# Fitting a helical minibinder to a DUF455 protein

Arginines, lysines and aspartates lie among aromatic and aliphatic side chains on this DUF455 family protein from an Anaerolineales bacterium. The chemical problem is to cover the greasy patches without stranding a charge away from water or a partner.

Target sequence: MSPTCYPIQAERTMDPITELDTLSDPDYLAAFAAGSLPPRLWTHYAHIRMAWLVLSELPFPLAVQRIRSGILNYNTVALGRPEAYHESITLCYAHLIAGALRPDQPWPDFVTANPDLFSNSKAYLGRFYSQDRLFSDEARQGFVLPDLAPLPRQAALEAYLATGP

Starting binder, 66 residues: MSSEEARRLLSEARDQYREMKEKGIPISPELYLRFFPIALDAKAAGVKPTPEEKSIIEDLTLYNSA

Co-folded model of the target and the binder:
Amino acid sequence: MSPTCYPIQAERTMDPITELDTLSDPDYLAAFAAGSLPPRLWTHYAHIRMAWLVLSELPFPLAVQRIRSGILNYNTVALGRPEAYHESITLCYAHLIAGALRPDQPWPDFVTANPDLFSNSKAYLGRFYSQDRLFSDEARQGFVLPDLAPLPRQAALEAYLATGP
Amino acid sequence: MSSEEARRLLSEARDQYREMKEKGIPISPELYLRFFPIALDAKAAGVKPTPEEKSIIEDLTLYNSA
Repeated sequence: MSPTCYPIQAERTMDPITELDTLSDPDYLAAFAAGSLPPRLWTHYAHIRMAWLVLSELPFPLAVQRIRSGILNYNTVALGRPEAYHESITLCYAHLIAGALRPDQPWPDFVTANPDLFSNSKAYLGRFYSQDRLFSDEARQGFVLPDLAPLPRQAALEAYLATGP
Repeated sequence: MSSEEARRLLSEARDQYREMKEKGIPISPELYLRFFPIALDAKAAGVKPTPEEKSIIEDLTLYNSA
């Protein structure tokens, strides 16, 4: 075999979703919690996987606290931008994921069963929120209810909000 | 950061994003991490985005689902 200064090979760049799927749940959650998960892997798909794992193990009020603190920590440690956190998007997806959970359902089956959760978020959330409402400072800093149409199971979310975590 | 500097950086980011789209380059984490902080800093400096810049900021906000 002749040595070369640079390898001559056709390398496939693994897309972030496929790459994230190679991580076990414990390894993924540990990397996220430590802030060592590369930002390249911190996609919408990854957000849903993290929230799904937390919601699968904890009651909704405790899961929301864990999801919120986890994202705030990751934004601080890995991104250096704690102000990038968006409360309304975060809680909205936590609520939608909670409503879609099935007992003993593996992650790949959850993904297949819930295409709207993994679709373009602007289009999906736009069914419920106007752009002005969703992208307001108020929606980023705290939770606001949708202004165009109620979320699925919105009464349950309102009950949660009324009791506080 | 001054609003003048923030306006300049936001305009440069907009032009780079537009060029990316013309070349068919998808949004990547590198582009997100480059552009999203510029948008946040511009807002903090009181810079009003153009309609094109607003659409880009919305796309970046949702890219990370933050």

The structures and binding outcomes here are all computer predictions, with nothing measured in a laboratory. Every mutation is in the binder, and each variant is built on and compared with the current lead, initially the starting design.

## The binder's tail and helix 2

Q: Binder Leu62 rests against target Ser121, Lys122 and Phe135, while Ser65 grazes target His47 and Ile89. What follows from leucine 62 to tyrosine with serine 65 to lysine?

A: Predicted binding is weaker, and the starting design stays. The variant finds no reliable placement. Either larger side chain might crowd the interface.

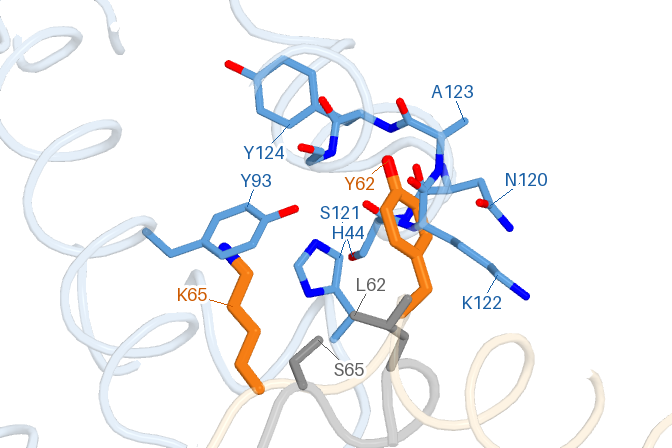
Leucine 62 to tyrosine and serine 65 to lysine, overlaid on the earlier pose near target His44, Tyr93 and Lys122, with old side chains gray, new ones orange and target residues blue. These views use one predicted model apiece and draw its polar contacts as dashes; the discussion ignores those that don't recur across predictions.

Q: Binder Pro29 lies against target Pro39 and Arg40, and Ala66 skims target His47 and Ile89. What about proline 29 to serine with alanine 66 to valine?

A: The modelled interface improves, and both mutations are kept. The binder shifts, with Ser29 making backbone hydrogen bonds to target Pro39 and Trp42, and Val66 packing against target His47 and Tyr93. Replacing proline frees a backbone NH and valine adds nonpolar surface, so either could help.

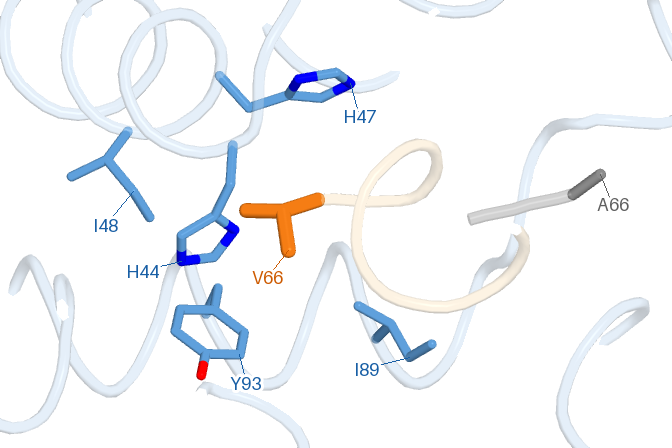
Alanine 66 to valine beside target His47 and Tyr93, with the old binder overlaid on the new pose.

Q: Binder Glu30 contacts target Pro39 and Arg40 and pairs with target Arg12. Asn64 brushes target Trp42, His47 and Ala84, and Val66 meets target His47 and Tyr93. How do glutamate 30 to aspartate, asparagine 64 to phenylalanine and valine 66 to alanine fare?

A: Together they are predicted to boost binding, and all carry forward. The pose moves again. Phe64 packs against target Leu79, Arg81 and Ala84, and its backbone bonds to target His47. The backbone of Ala66 bonds to target His44 and His47, while Asp30 has no lasting contact. The added ring may contribute, though its effect is not isolated.

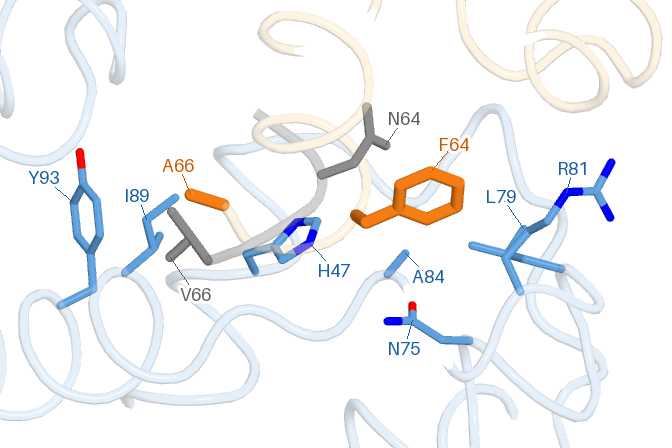
Asparagine 64 to phenylalanine and valine 66 to alanine, with target His47, Leu79, Ala84 and Tyr93.

Q: Binder Pro37 sits against target Arg81. What does proline 37 to histidine do?

A: Predicted binding is stronger, and this becomes the current lead. His37 keeps the packing and adds hydrogen bonds to target Arg81 and the backbone of target Leu79, while binder Asp41 forms a salt bridge with the same arginine. Histidine probably suits this polar spot because it can both donate and accept hydrogen bonds.

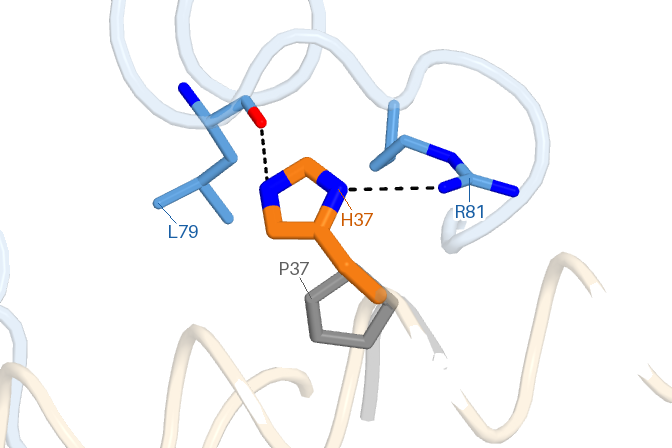
Proline 37 to histidine beside target Leu79 and Arg81, with the old binder overlaid on the new pose.

## Helix 3 and the target's Lys122 and Phe135

Q: Binder Phe36 touches target Ala84, and Glu58 pairs with target Lys122 while leaning on target Phe135. What comes of phenylalanine 36 to alanine with glutamate 58 to glutamine?

A: The modelled interface deteriorates sharply, so the current lead stands. No dependable pose emerges. Losing a ring or losing a negative charge could each be responsible.

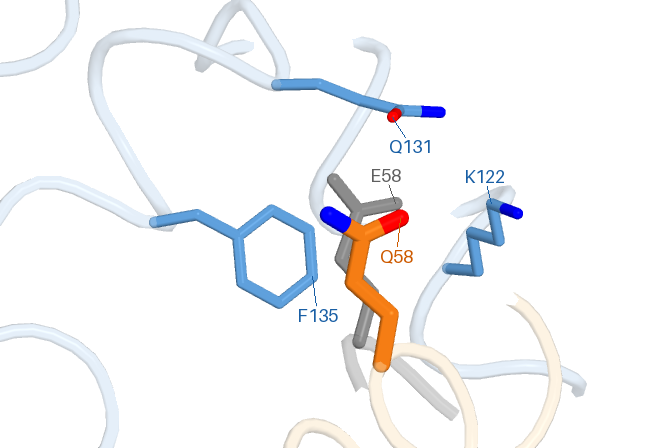
Glutamate 58 to glutamine, with target Lys122, Gln131 and Phe135.

Q: Binder Leu62 nestles against target Lys122 and Phe135. What happens with leucine 62 to asparagine?

A: This mutation alone is predicted to diminish binding greatly and is dropped. The binder's position becomes uncertain. An aromatic ring and the carbon chain of a lysine probably favor leucine over a polar amide, which is costly to pull out of water.

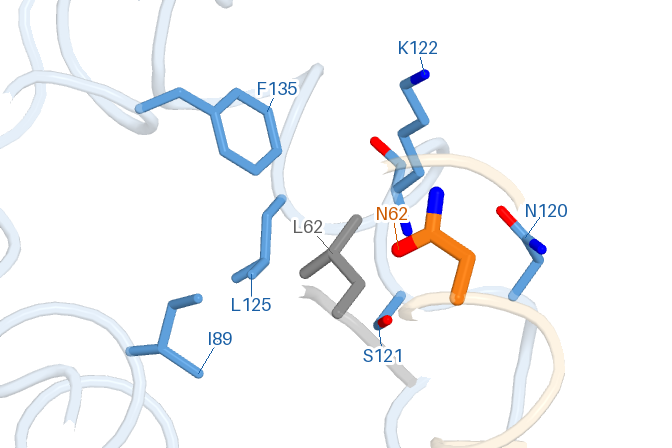
Leucine 62 to asparagine, overlaid on the earlier pose near target Lys122, Leu125 and Phe135.

Q: Binder Glu58 still meets target Lys122 and Phe135, while Phe64 touches target Leu79 and bonds through its backbone to target His47. What of glutamate 58 to proline with phenylalanine 64 to tyrosine?

A: Predicted binding is much weaker, and neither is kept. The complex has no trustworthy arrangement. Proline removes the charge and may distort helix 3, so tyrosine cannot be judged separately.

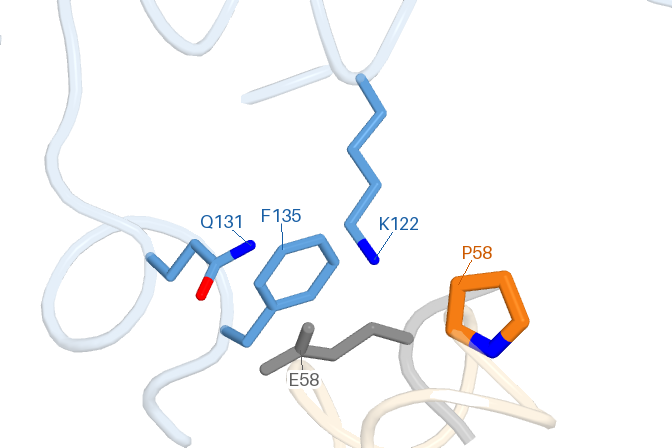
Glutamate 58 to proline, overlaid on the earlier pose near target Lys122, Gln131 and Phe135.

## Helix 1 and the two contact helices

Q: Binder Ala13 and Met20, in helix 1, have no steady contact with the target. What is the effect of alanine 13 to methionine with methionine 20 to phenylalanine?

A: Predicted binding is improved, and both join the current lead. Neither new residue engages the target. Binder Leu62 gains contact with target Ser121, and His37 loses its bond to target Leu79. These contacts do not explain the gain, though packing within the binder might.

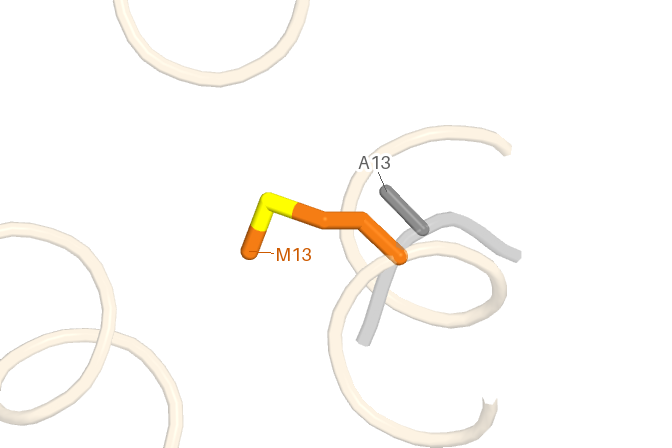
Alanine 13 to methionine, with no target residue near enough to draw.

Q: Binder Ser29 touches target Arg40, and the backbone of Phe64 bonds to target His47. How does serine 29 to glutamate with phenylalanine 64 to glutamate turn out?

A: The pair is predicted to impair binding severely and is discarded. No convincing pose remains. A carboxylate may be poorly accommodated at either position, despite the nearby arginine.

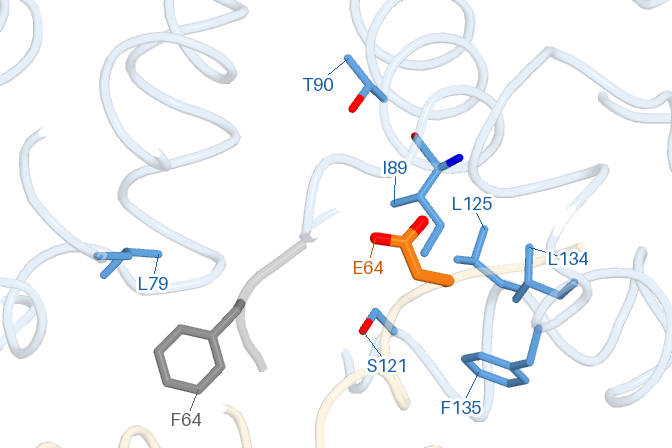
Phenylalanine 64 to glutamate, overlaid on the earlier pose, with target Leu79, Ile89 and Phe135.

Q: Binder Tyr32 makes no lasting target contact, and Thr61 lies against target Phe135. What results from tyrosine 32 to glutamine with threonine 61 to isoleucine?

A: The modelled interface improves, and both are retained. Ile61 keeps the Phe135 contact, and Gln32 stays clear of the target. Binder Ser29 now touches target Pro16 and bonds to the backbone of target Arg40, which binder Asp30 also contacts. Isoleucine plausibly matches the ring better than threonine does, but the credit cannot be divided.

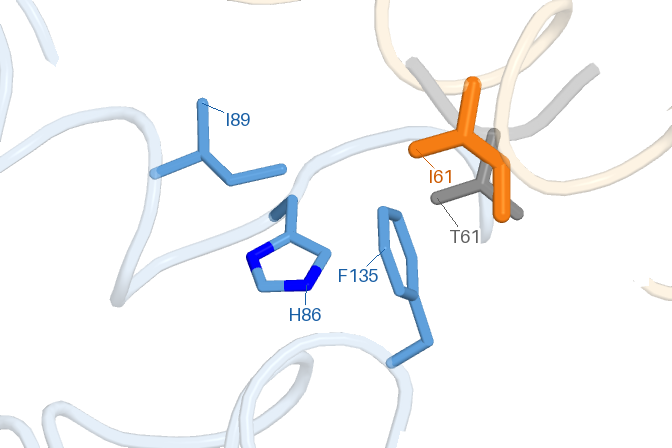
Threonine 61 to isoleucine, with target His86, Ile89 and Phe135.

Q: Binder Phe36 contacts target Ala84, and Asp59 forms a salt bridge with target Lys122. What about phenylalanine 36 to alanine, this time with aspartate 59 to glutamate?

A: Predicted binding is greatly reduced, and the current lead is unchanged. The variant cannot be placed reliably. With the charge conserved, suspicion falls on the missing ring, although glutamate's extra length may also matter.

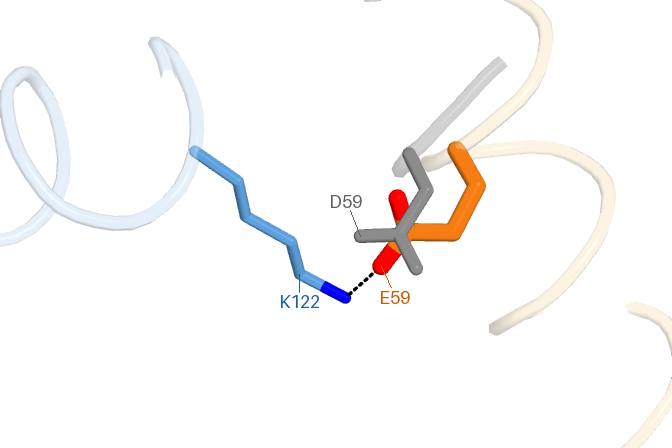
Aspartate 59 to glutamate, with target Lys122.

Q: Binder Asp30 rests on target Arg40, and Leu40 on target Arg81. What follows from aspartate 30 to glutamate with leucine 40 to isoleucine?

A: These modest changes are predicted to diminish binding substantially and are set aside. Glu30 loses steady contact, while Ile40 touches target Arg81 and Glu83. Binder Ser29 and Leu33 leave target Pro16 and Pro39, respectively, suggesting that helix 2 sits less well.

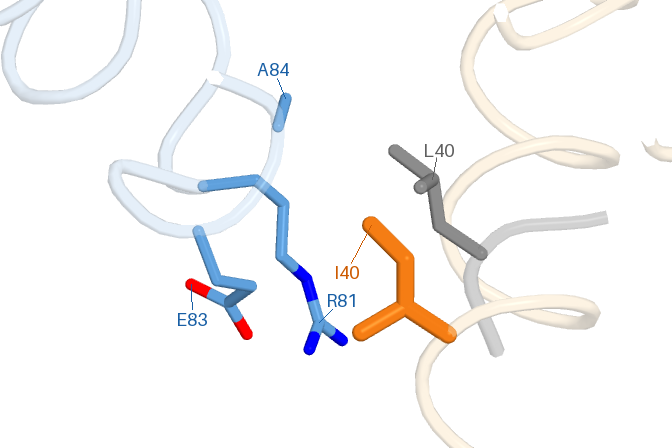
Leucine 40 to isoleucine, with target Arg81, Glu83 and Ala84.

## The end of helix 3 and its neighbours

Q: Binder Glu58 and Asp59 both pair with target Lys122, and Tyr63 touches target Thr43 and shares a backbone hydrogen bond with target His44. How do glutamate 58 to isoleucine, aspartate 59 to asparagine and tyrosine 63 to leucine fare?

A: The modelled interface deteriorates markedly, and none is adopted. Ile58 touches target Gln131 and Phe135, and Asn59 hydrogen-bonds to target Lys122, but both salt bridges are gone. Leu63 merely brushes target Trp42. Lost charge pairing and the lost tyrosine contacts are both plausible causes.

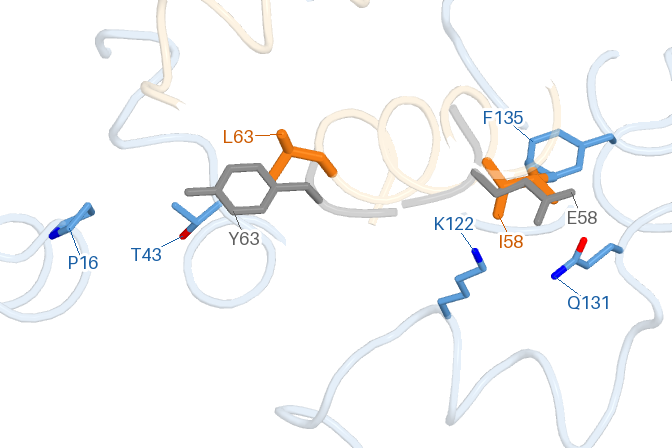
Glutamate 58 to isoleucine and tyrosine 63 to leucine, with target Thr43, Lys122 and Phe135.

Q: Binder Ser65 touches target Ile89 and bonds through its backbone to target His44. What does serine 65 to histidine do?

A: Predicted binding is far weaker, so serine stays. His65 only grazes target His47 and Ile89, the backbone bond disappears, and binder Ala66 no longer packs against target His47 and Tyr93. A larger residue seems to unseat the tail, which would also fit the earlier lysine variant.

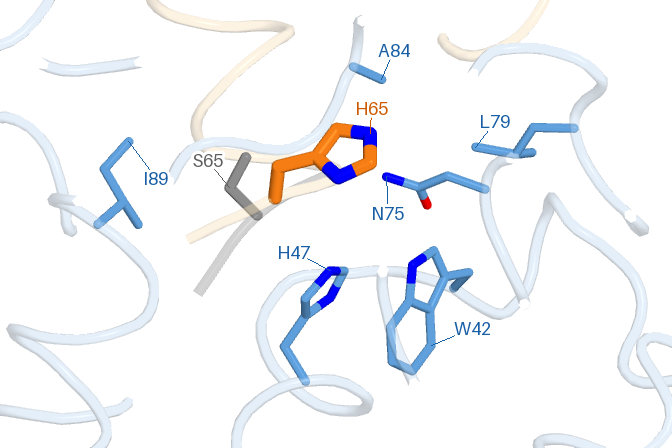
Serine 65 to histidine, with target Trp42, His47 and Ile89.

Q: Binder Leu40 contacts target Arg81, Asp59 pairs with target Lys122, and the Phe64 backbone bonds to target His47. What comes of leucine 40 to proline, aspartate 59 to glutamate and phenylalanine 64 to alanine?

A: The trio is predicted to impair binding heavily and is not carried forward. No credible pose is found. Proline could disrupt helix 2, but the other mutations may share the blame.

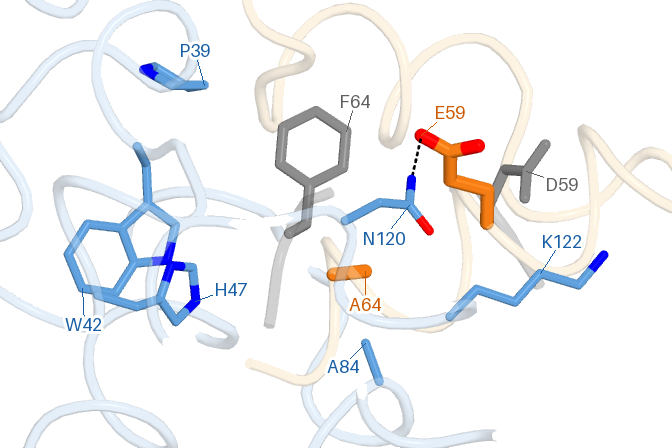
Phenylalanine 64 to alanine and aspartate 59 to glutamate, with target His47, Ala84 and Lys122.

Q: Binder Asp30 meets target Arg40, and Leu62 meets target Lys122 and Phe135. What happens with aspartate 30 to glutamate plus leucine 62 to histidine?

A: Predicted binding is strongly reduced, and the current lead holds. His62 bonds to target Ser121 and packs against target Lys122, Leu125 and Phe135. However, the pose shifts, Glu30 has no steady partner, and binder Tyr63 loses target Thr43 and His44. The new contacts may come at the expense of the overall fit.

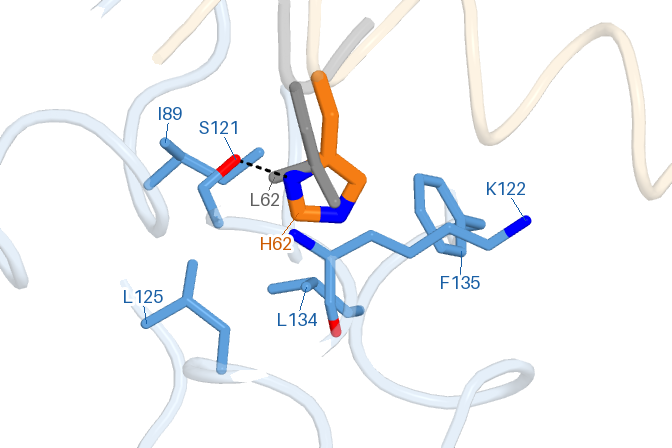
Leucine 62 to histidine, with target Ser121, Lys122, Leu125 and Phe135.

## The whole interface

The best design is the variant that introduced Gln32 and Ile61. It also carries Met13, Phe20, Ser29, Asp30, His37 and Phe64. Its modelled interface is confident, and predicted binding is far stronger than at the start.

Final binder: MSSEEARRLLSEMRDQYREFKEKGIPISSDLQLRFFHIALDAKAAGVKPTPEEKSIIEDLILYFSA

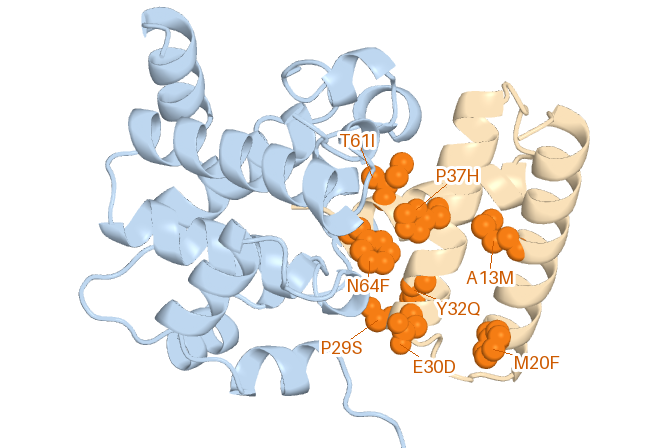
The final complex, with the target pale blue, the binder pale orange and side chains that differ from the start as orange spheres.

Along helix 2, the predictions favor a hydrogen-bonding histidine at binder position 37, which joins Leu40 and Asp41 around target Arg81. Binder Ser29 and Asp30 meet target Arg40, and Phe36 covers target Ala84.

Along helix 3, they favor nonpolar Ile61 and Leu62 against target Phe135, and acidic Glu58 and Asp59 beside target Lys122. Binder Lys43 and Lys54 add salt bridges to target Asp137 and Asp132. Binder Tyr63 and Phe64, followed by small Ser65 and Ala66, lay the chain's end against target His44 and His47, with several backbone hydrogen bonds.

The clearest things to avoid are a polar replacement for Leu62 and extra bulk at position 65, each supported by a single mutation. Shrinking Phe36, removing the acids, restoring glutamate at 30 and placing proline inside a helix also accompany weaker predicted binding, though only in combination with other mutations.